Biochemist: The starting design is a 63-residue minibinder against a Kelch repeat and BTB domain-containing protein from Anaeramoeba ignava, possibly just one domain of it.

Target: MKRIYLNENENEKDFIIERKEKQYKFPKLILIMRSELYRGMFLSVTEDTSNKVTDYSELSNKSFQILEYWIYSNQIKKGIKITKEIINELERGIDYFQLNQTNPNLFDLLIKKFNNQNQN

Starting binder: MSKFQEAALRLRDAVKDPDKYQEFFDLVIESHDGVYNGLYSKEEEKEAKAFLREAEEFLLSLQ

Modelled complex:
Amino acid sequence: MKRIYLNENENEKDFIIERKEKQYKFPKLILIMRSELYRGMFLSVTEDTSNKVTDYSELSNKSFQILEYWIYSNQIKKGIKITKEIINELERGIDYFQLNQTNPNLFDLLIKKFNNQNQN
Amino acid sequence: MSKFQEAALRLRDAVKDPDKYQEFFDLVIESHDGVYNGLYSKEEEKEAKAFLREAEEFLLSLQ
Repeated sequence: MKRIYLNENENEKDFIIERKEKQYKFPKLILIMRSELYRGMFLSVTEDTSNKVTDYSELSNKSFQILEYWIYSNQIKKGIKITKEIINELERGIDYFQLNQTNPNLFDLLIKKFNNQNQN
Repeated sequence: MSKFQEAALRLRDAVKDPDKYQEFFDLVIESHDGVYNGLYSKEEEKEAKAFLREAEEFLLSLQ
């Protein structure tokens, strides 16, 4: 319910994060609350015409999708397979985006899910 | 006083305490969902939208 709402109804207020392969839409306020990188970026904008930014984090698309879901939910989507590569990428992503953490934090959630997959 | 008005009054406290910040975030998500799904009375919708606008302005005014 929450993700559908945030992605579909605030087009004029939706902020777009562009990657090579696709665009990801977020409410600006959610990005401000969850990422000091984006809050800092929005502080430097002098005109309200900047509704998109290019993502240079170098995360894989899979890692970014996991991050997208976590940003809204504080969870990792059920059915997602976590690999060591994803964990390493998202550890860098936590630092890159300056993510405001929850309890449990994103890294702890990744490790728990990875271990529950019987080391796959 | 509505929960939206109370939350708006508490924004400065919310940014200082991780647990209060989590509650603030949860209300932001709830407010967006309520407005989208038409779950609010006209008065509540007006207050939810005002809260969301005030929250964004507050967070961008820090420092």

How does it sit?

Structural biologist: Every structure and binding effect here is predicted by computation, not measured. The binder's second helix lays Tyr21, Phe24, Phe25, Val28 and Ile29 over a helical patch formed by the target's Leu29, Ile30, Met33 and Arg34. Its third helix brings Glu56, Leu59 and Leu60 against the target's Ile32.

Biochemist: What happens with phenylalanine in place of the binder's Leu52, on the third helix?

Structural biologist: Predicted affinity is lower. Leucine only grazes the target's Leu29, whereas the ring rests against it, so the added contact doesn't explain the loss.

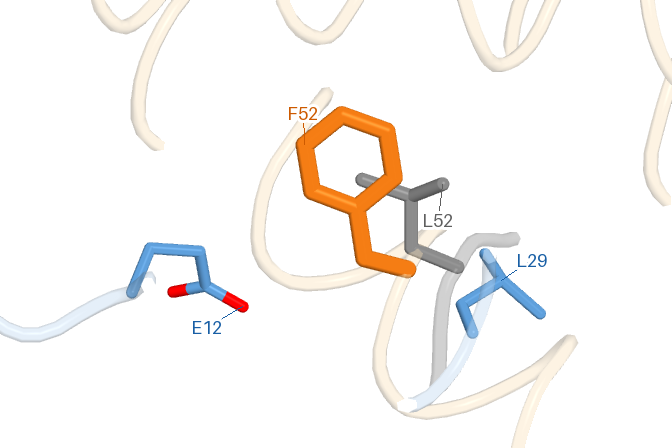
Phenylalanine in place of Leu52 near the target's Glu12 and Leu29, with the old side chain gray, the new one orange and target residues blue. In every panel, a dashed line is a polar contact in that particular model; only those that persist from model to model count as bonds in the text.

Biochemist: And tyrosine in place of the binder's Gln22, on the second helix?

Structural biologist: That is expected to reduce affinity sharply. Glutamine brushes the target's Asn74 and Thr102, while tyrosine leaves no reliable placement for the binder. A bulky ring may fit poorly beside these polar loops.

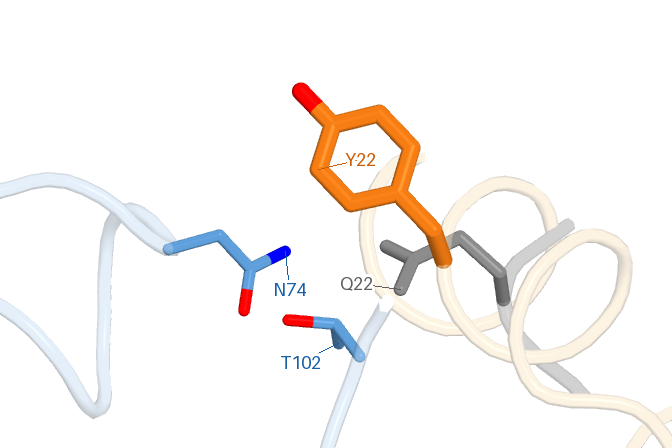
Tyrosine in place of Gln22, with the target's Asn74 and Thr102.

Biochemist: What about tyrosine in place of the binder's Leu52?

Structural biologist: Predicted affinity is much lower, and the binding arrangement becomes uncertain. Both rings fare worse than leucine, suggesting limited room beside the target's Leu29.

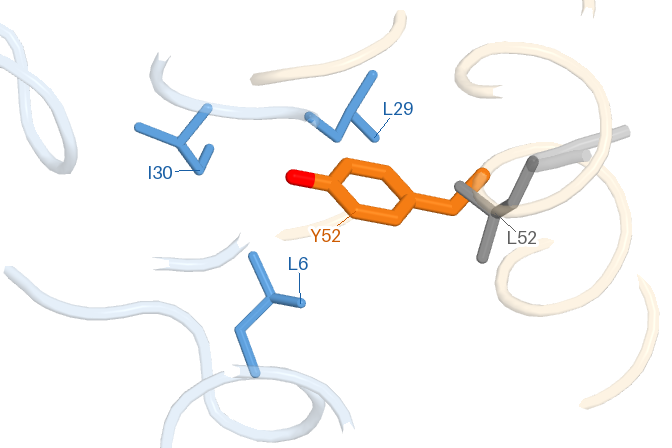
Tyrosine in place of Leu52, with the target's Leu6, Leu29 and Ile30.

Biochemist: Suppose the binder has asparagine in place of Phe24, serine in place of Glu56 and arginine in place of Leu60.

Structural biologist: Predicted affinity is far lower, with no dependable pose. The original residues cover the target's Met33, Ile32 and Leu43, and Glu56 forms a salt bridge with its Lys28. Polar replacements probably serve that greasy surface badly, though no single change can be blamed.

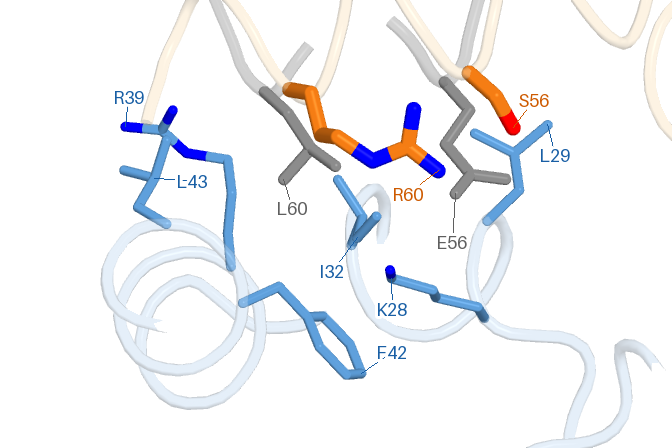
Arginine in place of Leu60 and serine in place of Glu56, laid onto the earlier pose near the target's Lys28, Ile32 and Leu43.

Biochemist: And valine in place of Phe24, proline in place of Glu56 and serine in place of Leu60?

Structural biologist: These binder changes are also expected to reduce affinity greatly, and no convincing complex emerges. Smaller side chains would cover less of the same surface, and proline may disrupt the third helix.

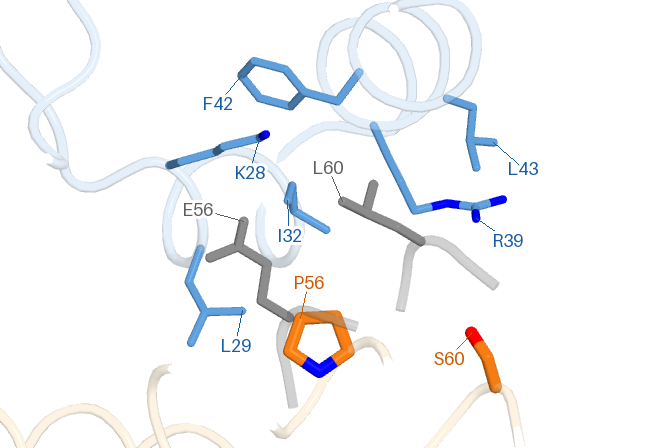
Proline in place of Glu56 and serine in place of Leu60, laid onto the earlier pose near the target's Lys28, Ile32 and Leu43.

Biochemist: How does leucine in place of the binder's Ile29 fare?

Structural biologist: Predicted affinity is essentially unchanged. Leucine keeps the contact with the target's Ile30 and reaches its Tyr72 as the pose shifts. Either hydrophobic shape seems acceptable, and the starting design remains the best design so far.

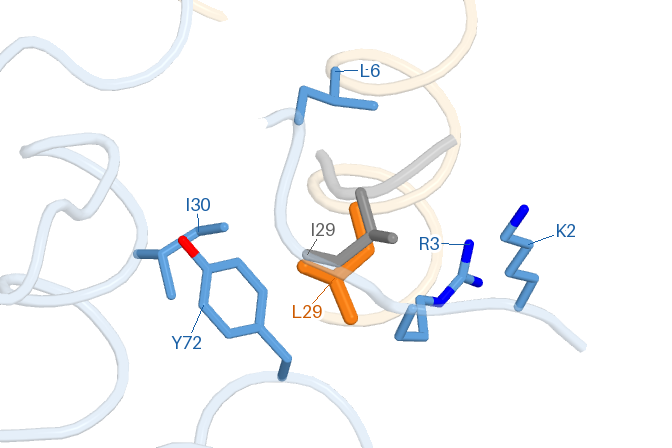
Leucine in place of Ile29, with the target's Ile30 and Tyr72.

Biochemist: What about histidine in place of the binder's Phe25, on the second helix?

Structural biologist: Predicted affinity is much lower. Phenylalanine spans the target's Ile30, Met33 and Arg34. Histidine keeps only Met33 of these, hydrogen bonding to its backbone and to the target's Asn100. The binder shifts, and its Tyr21 and Phe24 lose their hold on Met33. The new polar bonds apparently cannot replace the lost packing.

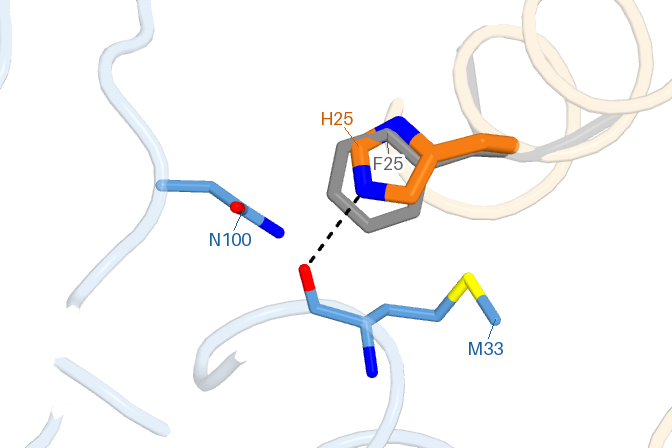
Histidine in place of Phe25, with the old binder laid onto the new pose beside the target's Met33 and Asn100.

Biochemist: And glutamate in place of the binder's Gln22?

Structural biologist: That is expected to enhance affinity. Where glutamine hardly engages, glutamate forms salt bridges with the target's Lys2 and Arg34 and a hydrogen bond with its Asn74. The binder's Asp33 also pairs with the target's Arg3. A negative charge seems to suit these basic neighbours, and this becomes the best design so far.

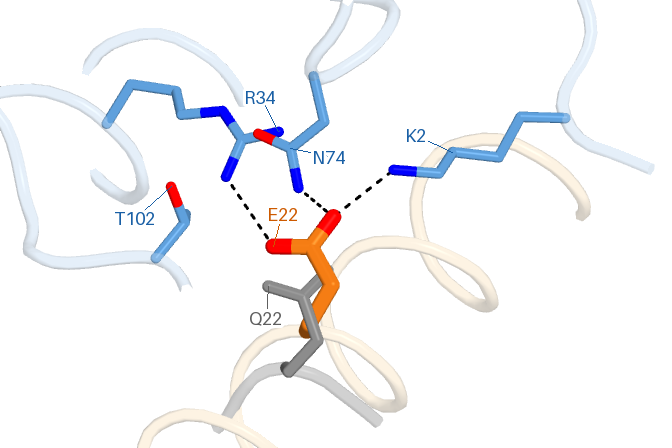
Glutamate in place of Gln22, with the target's Lys2, Arg34, Asn74 and Thr102.

Biochemist: Building on that, what does lysine in place of the binder's Glu56 do?

Structural biologist: Predicted affinity is far lower. Glutamate lies against the target's Ile32, and with lysine the binder finds no trustworthy position. Repulsion from the target's nearby Lys28 might contribute in this design.

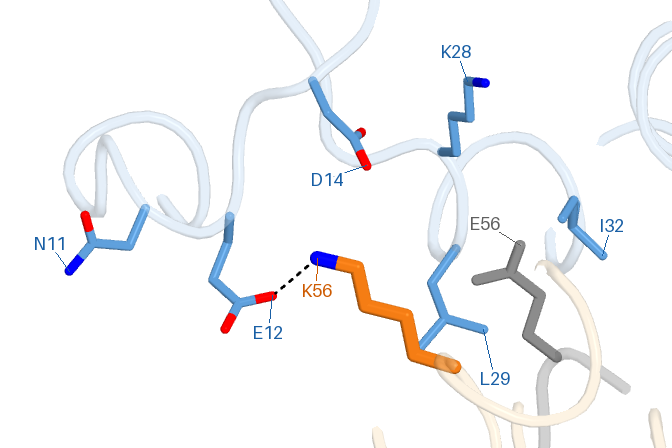
Lysine in place of Glu56, with the target's Lys28, Leu29 and Ile32.

Biochemist: What about isoleucine in place of the binder's Val35, on the second helix?

Structural biologist: Predicted affinity is higher, making this the best design so far. Valine skims the target's Glu12, isoleucine has no lasting target contact, and the salt bridge from the binder's Asp33 to the target's Arg3 disappears. The contacts don't account for the gain.

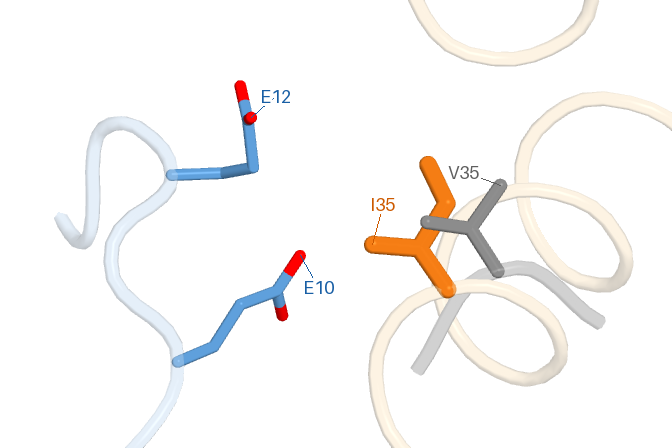
Isoleucine in place of Val35, with the target's Glu10 and Glu12.

Biochemist: Suppose that binder takes tyrosine in place of Phe25, alanine in place of Val28 and asparagine in place of Gln63, at its tail.

Structural biologist: Together they are expected to reduce affinity substantially. The binder sits differently, with tyrosine against the target's Arg39 instead of its Ile30, Met33, Arg34 and Tyr72. Alanine keeps the target's Met33 but loses its Leu29, and the tail residue makes only glancing contacts before and after. Lost central packing is a plausible cause, but the changes can't be separated.

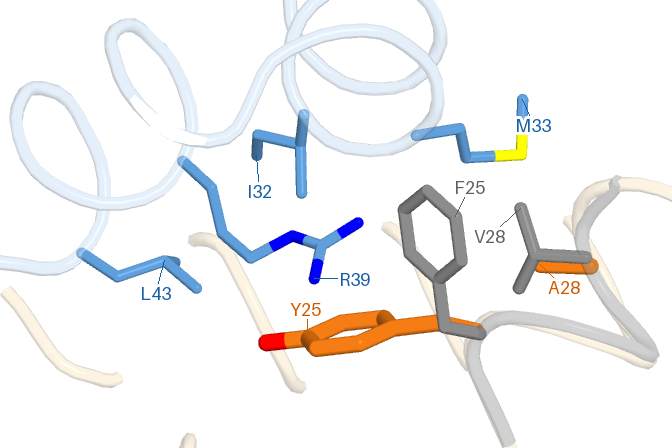
Tyrosine in place of Phe25 and alanine in place of Val28, with the old binder laid onto the new pose near the target's Met33 and Arg39.

Biochemist: And a binder with leucine in place of His32, glutamate in place of Asp33 and lysine in place of Glu56?

Structural biologist: Predicted affinity is higher, and all three carry forward in the best design so far. Histidine touches the target's Tyr5 and Pro27, while leucine nestles among its Ile4, Pro27 and Ile30, a good hydrophobic match. Glutamate, longer than aspartate, turns a faint contact into packing and backbone hydrogen bonds with the target's Arg3 and Ile4. Lysine still touches the target's Ile32 but gives up a salt bridge to its Lys28.

Since lysine alone fares badly in an earlier design, the other two may be compensating, though neither is tested separately.

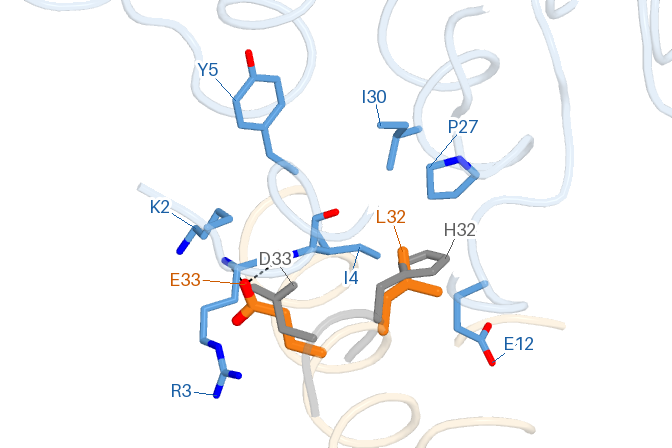
Leucine in place of His32 and glutamate in place of Asp33, with the target's Arg3, Ile4, Tyr5, Pro27 and Ile30.

Biochemist: From there, what about leucine in place of the binder's Phe25?

Structural biologist: That is expected to reduce affinity. Leucine retains the target's Met33 and Arg34 but misses its Ile30 and Tyr72, and the binder's Ile29 loses touch with the target's Ile4. The site seems to need the ring's breadth as well as its hydrophobicity.

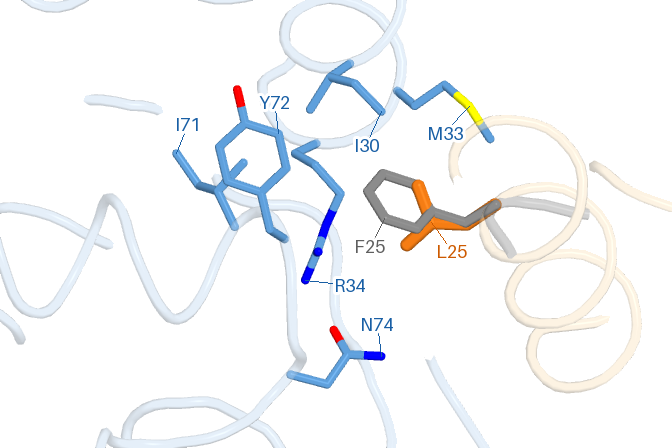
Leucine in place of Phe25, with the target's Ile30, Met33, Arg34 and Tyr72.

Biochemist: And tyrosine in place of the binder's Leu59, on the third helix?

Structural biologist: Predicted affinity is much lower. Leucine contacts both Ile32 and Met33 on the target, and tyrosine only Met33. The backbone hydrogen bond to the target's Arg39 survives, and the binder's Leu60 adds another, so the trouble is probably the ring's fit.

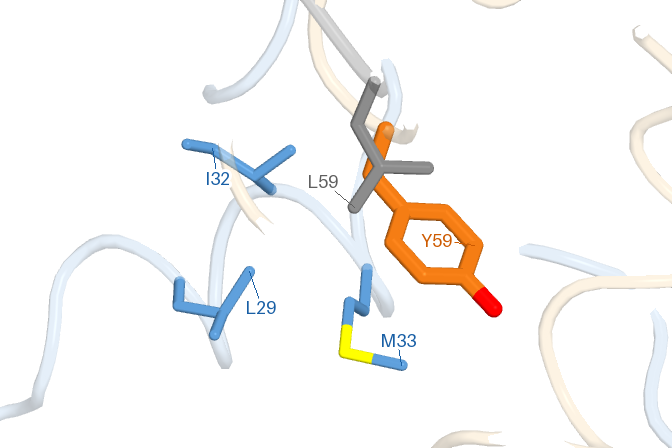
Tyrosine in place of Leu59, with the target's Leu29, Ile32 and Met33.

Biochemist: What does valine in place of Leu62 do, in the binder's tail?

Structural biologist: It is expected to reduce affinity. Both residues hydrogen bond to the target's Arg39 through their backbone, so the contacts leave the difference unexplained.

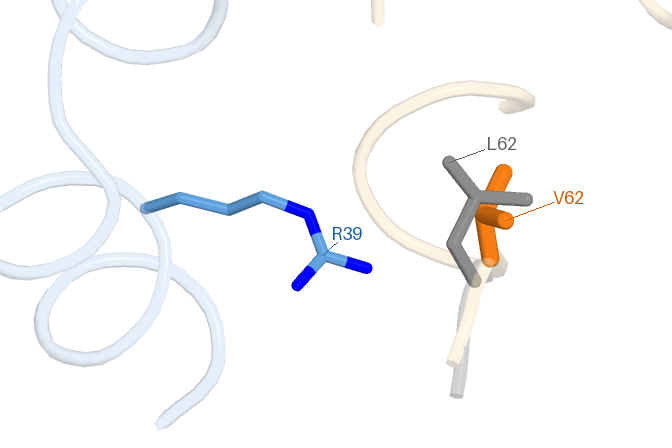
Valine in place of Leu62, with the target's Arg39.

Biochemist: Suppose the binder has glutamate in place of Phe25, proline in place of Leu32 and proline in place of Glu33.

Structural biologist: Predicted affinity is far lower, with no credible pose. The original residues cover the target from Arg3 and Ile4 across to Met33 and Tyr72. A charge on that largely nonpolar surface and adjacent prolines in a helix could each be damaging.

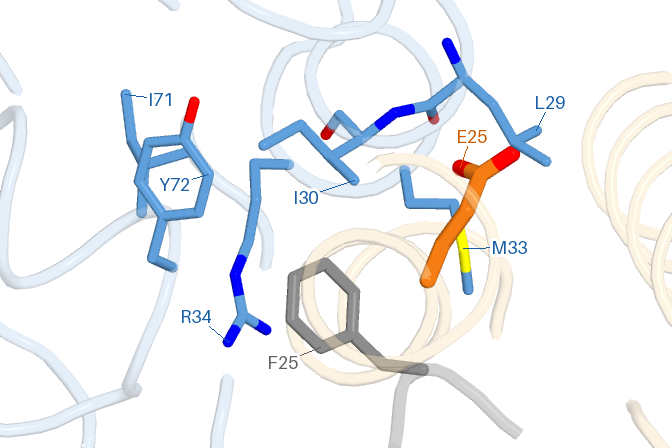
Glutamate in place of Phe25, laid onto the earlier pose near the target's Ile30, Met33, Arg34 and Tyr72.

Biochemist: How about tyrosine in place of the binder's Phe24, on the second helix?

Structural biologist: Predicted affinity is lower. Phenylalanine rests on the target's Met33, which tyrosine scarcely reaches. Accommodating the hydroxyl may draw the ring away.

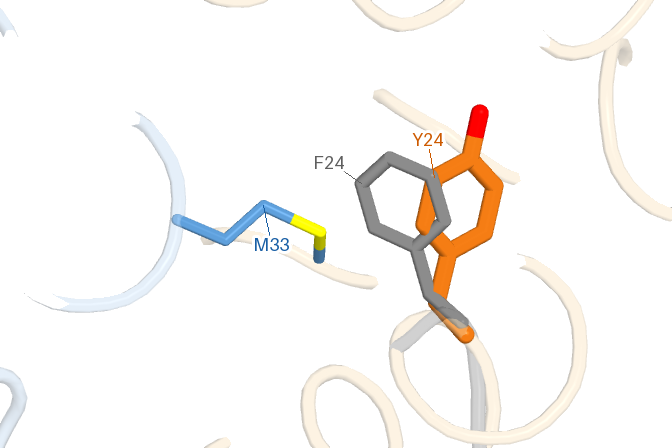
Tyrosine in place of Phe24, with the target's Met33.

Biochemist: Which design comes out best overall?

Structural biologist: The binder carrying Glu22, Leu32, Glu33, Ile35 and Lys56. Its predicted affinity is far higher than the starting design's, and its interface is modelled with confidence.

Final binder: MSKFQEAALRLRDAVKDPDKYEEFFDLVIESLEGIYNGLYSKEEEKEAKAFLREAKEFLLSLQ

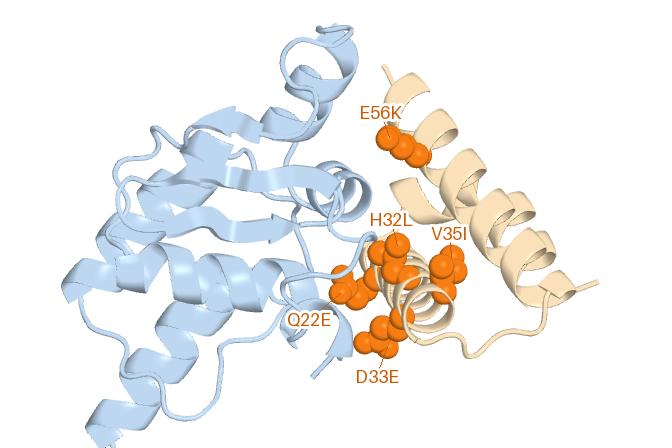
The whole final complex, with the target pale blue, the binder pale orange and side chains that differ from the start as orange spheres.

Biochemist: So what does this target want from a binder?

Structural biologist: The predictions favor close hydrophobic cover of the target's Ile30, Ile32 and Met33. On the binder, that means phenylalanine at 24 and 25, leucine at 59 and either isoleucine or leucine at 29. Tyr21, Val28 and Leu60 complete the patch, though none is varied alone.

Around it, they favor glutamate at binder position 22, facing the target's Arg34, and the pairing of Leu32 and Glu33 against the target's N-terminal stretch. The binder's Ile35 and Leu62 are preferred to valine for unclear reasons, and its Lys56 is supported only alongside the changes at 32 and 33.

They argue against aromatic rings at binder positions 52 and 59, tyrosine at 22, smaller or more polar residues at 24 and 25, and probably proline within the contacting helices.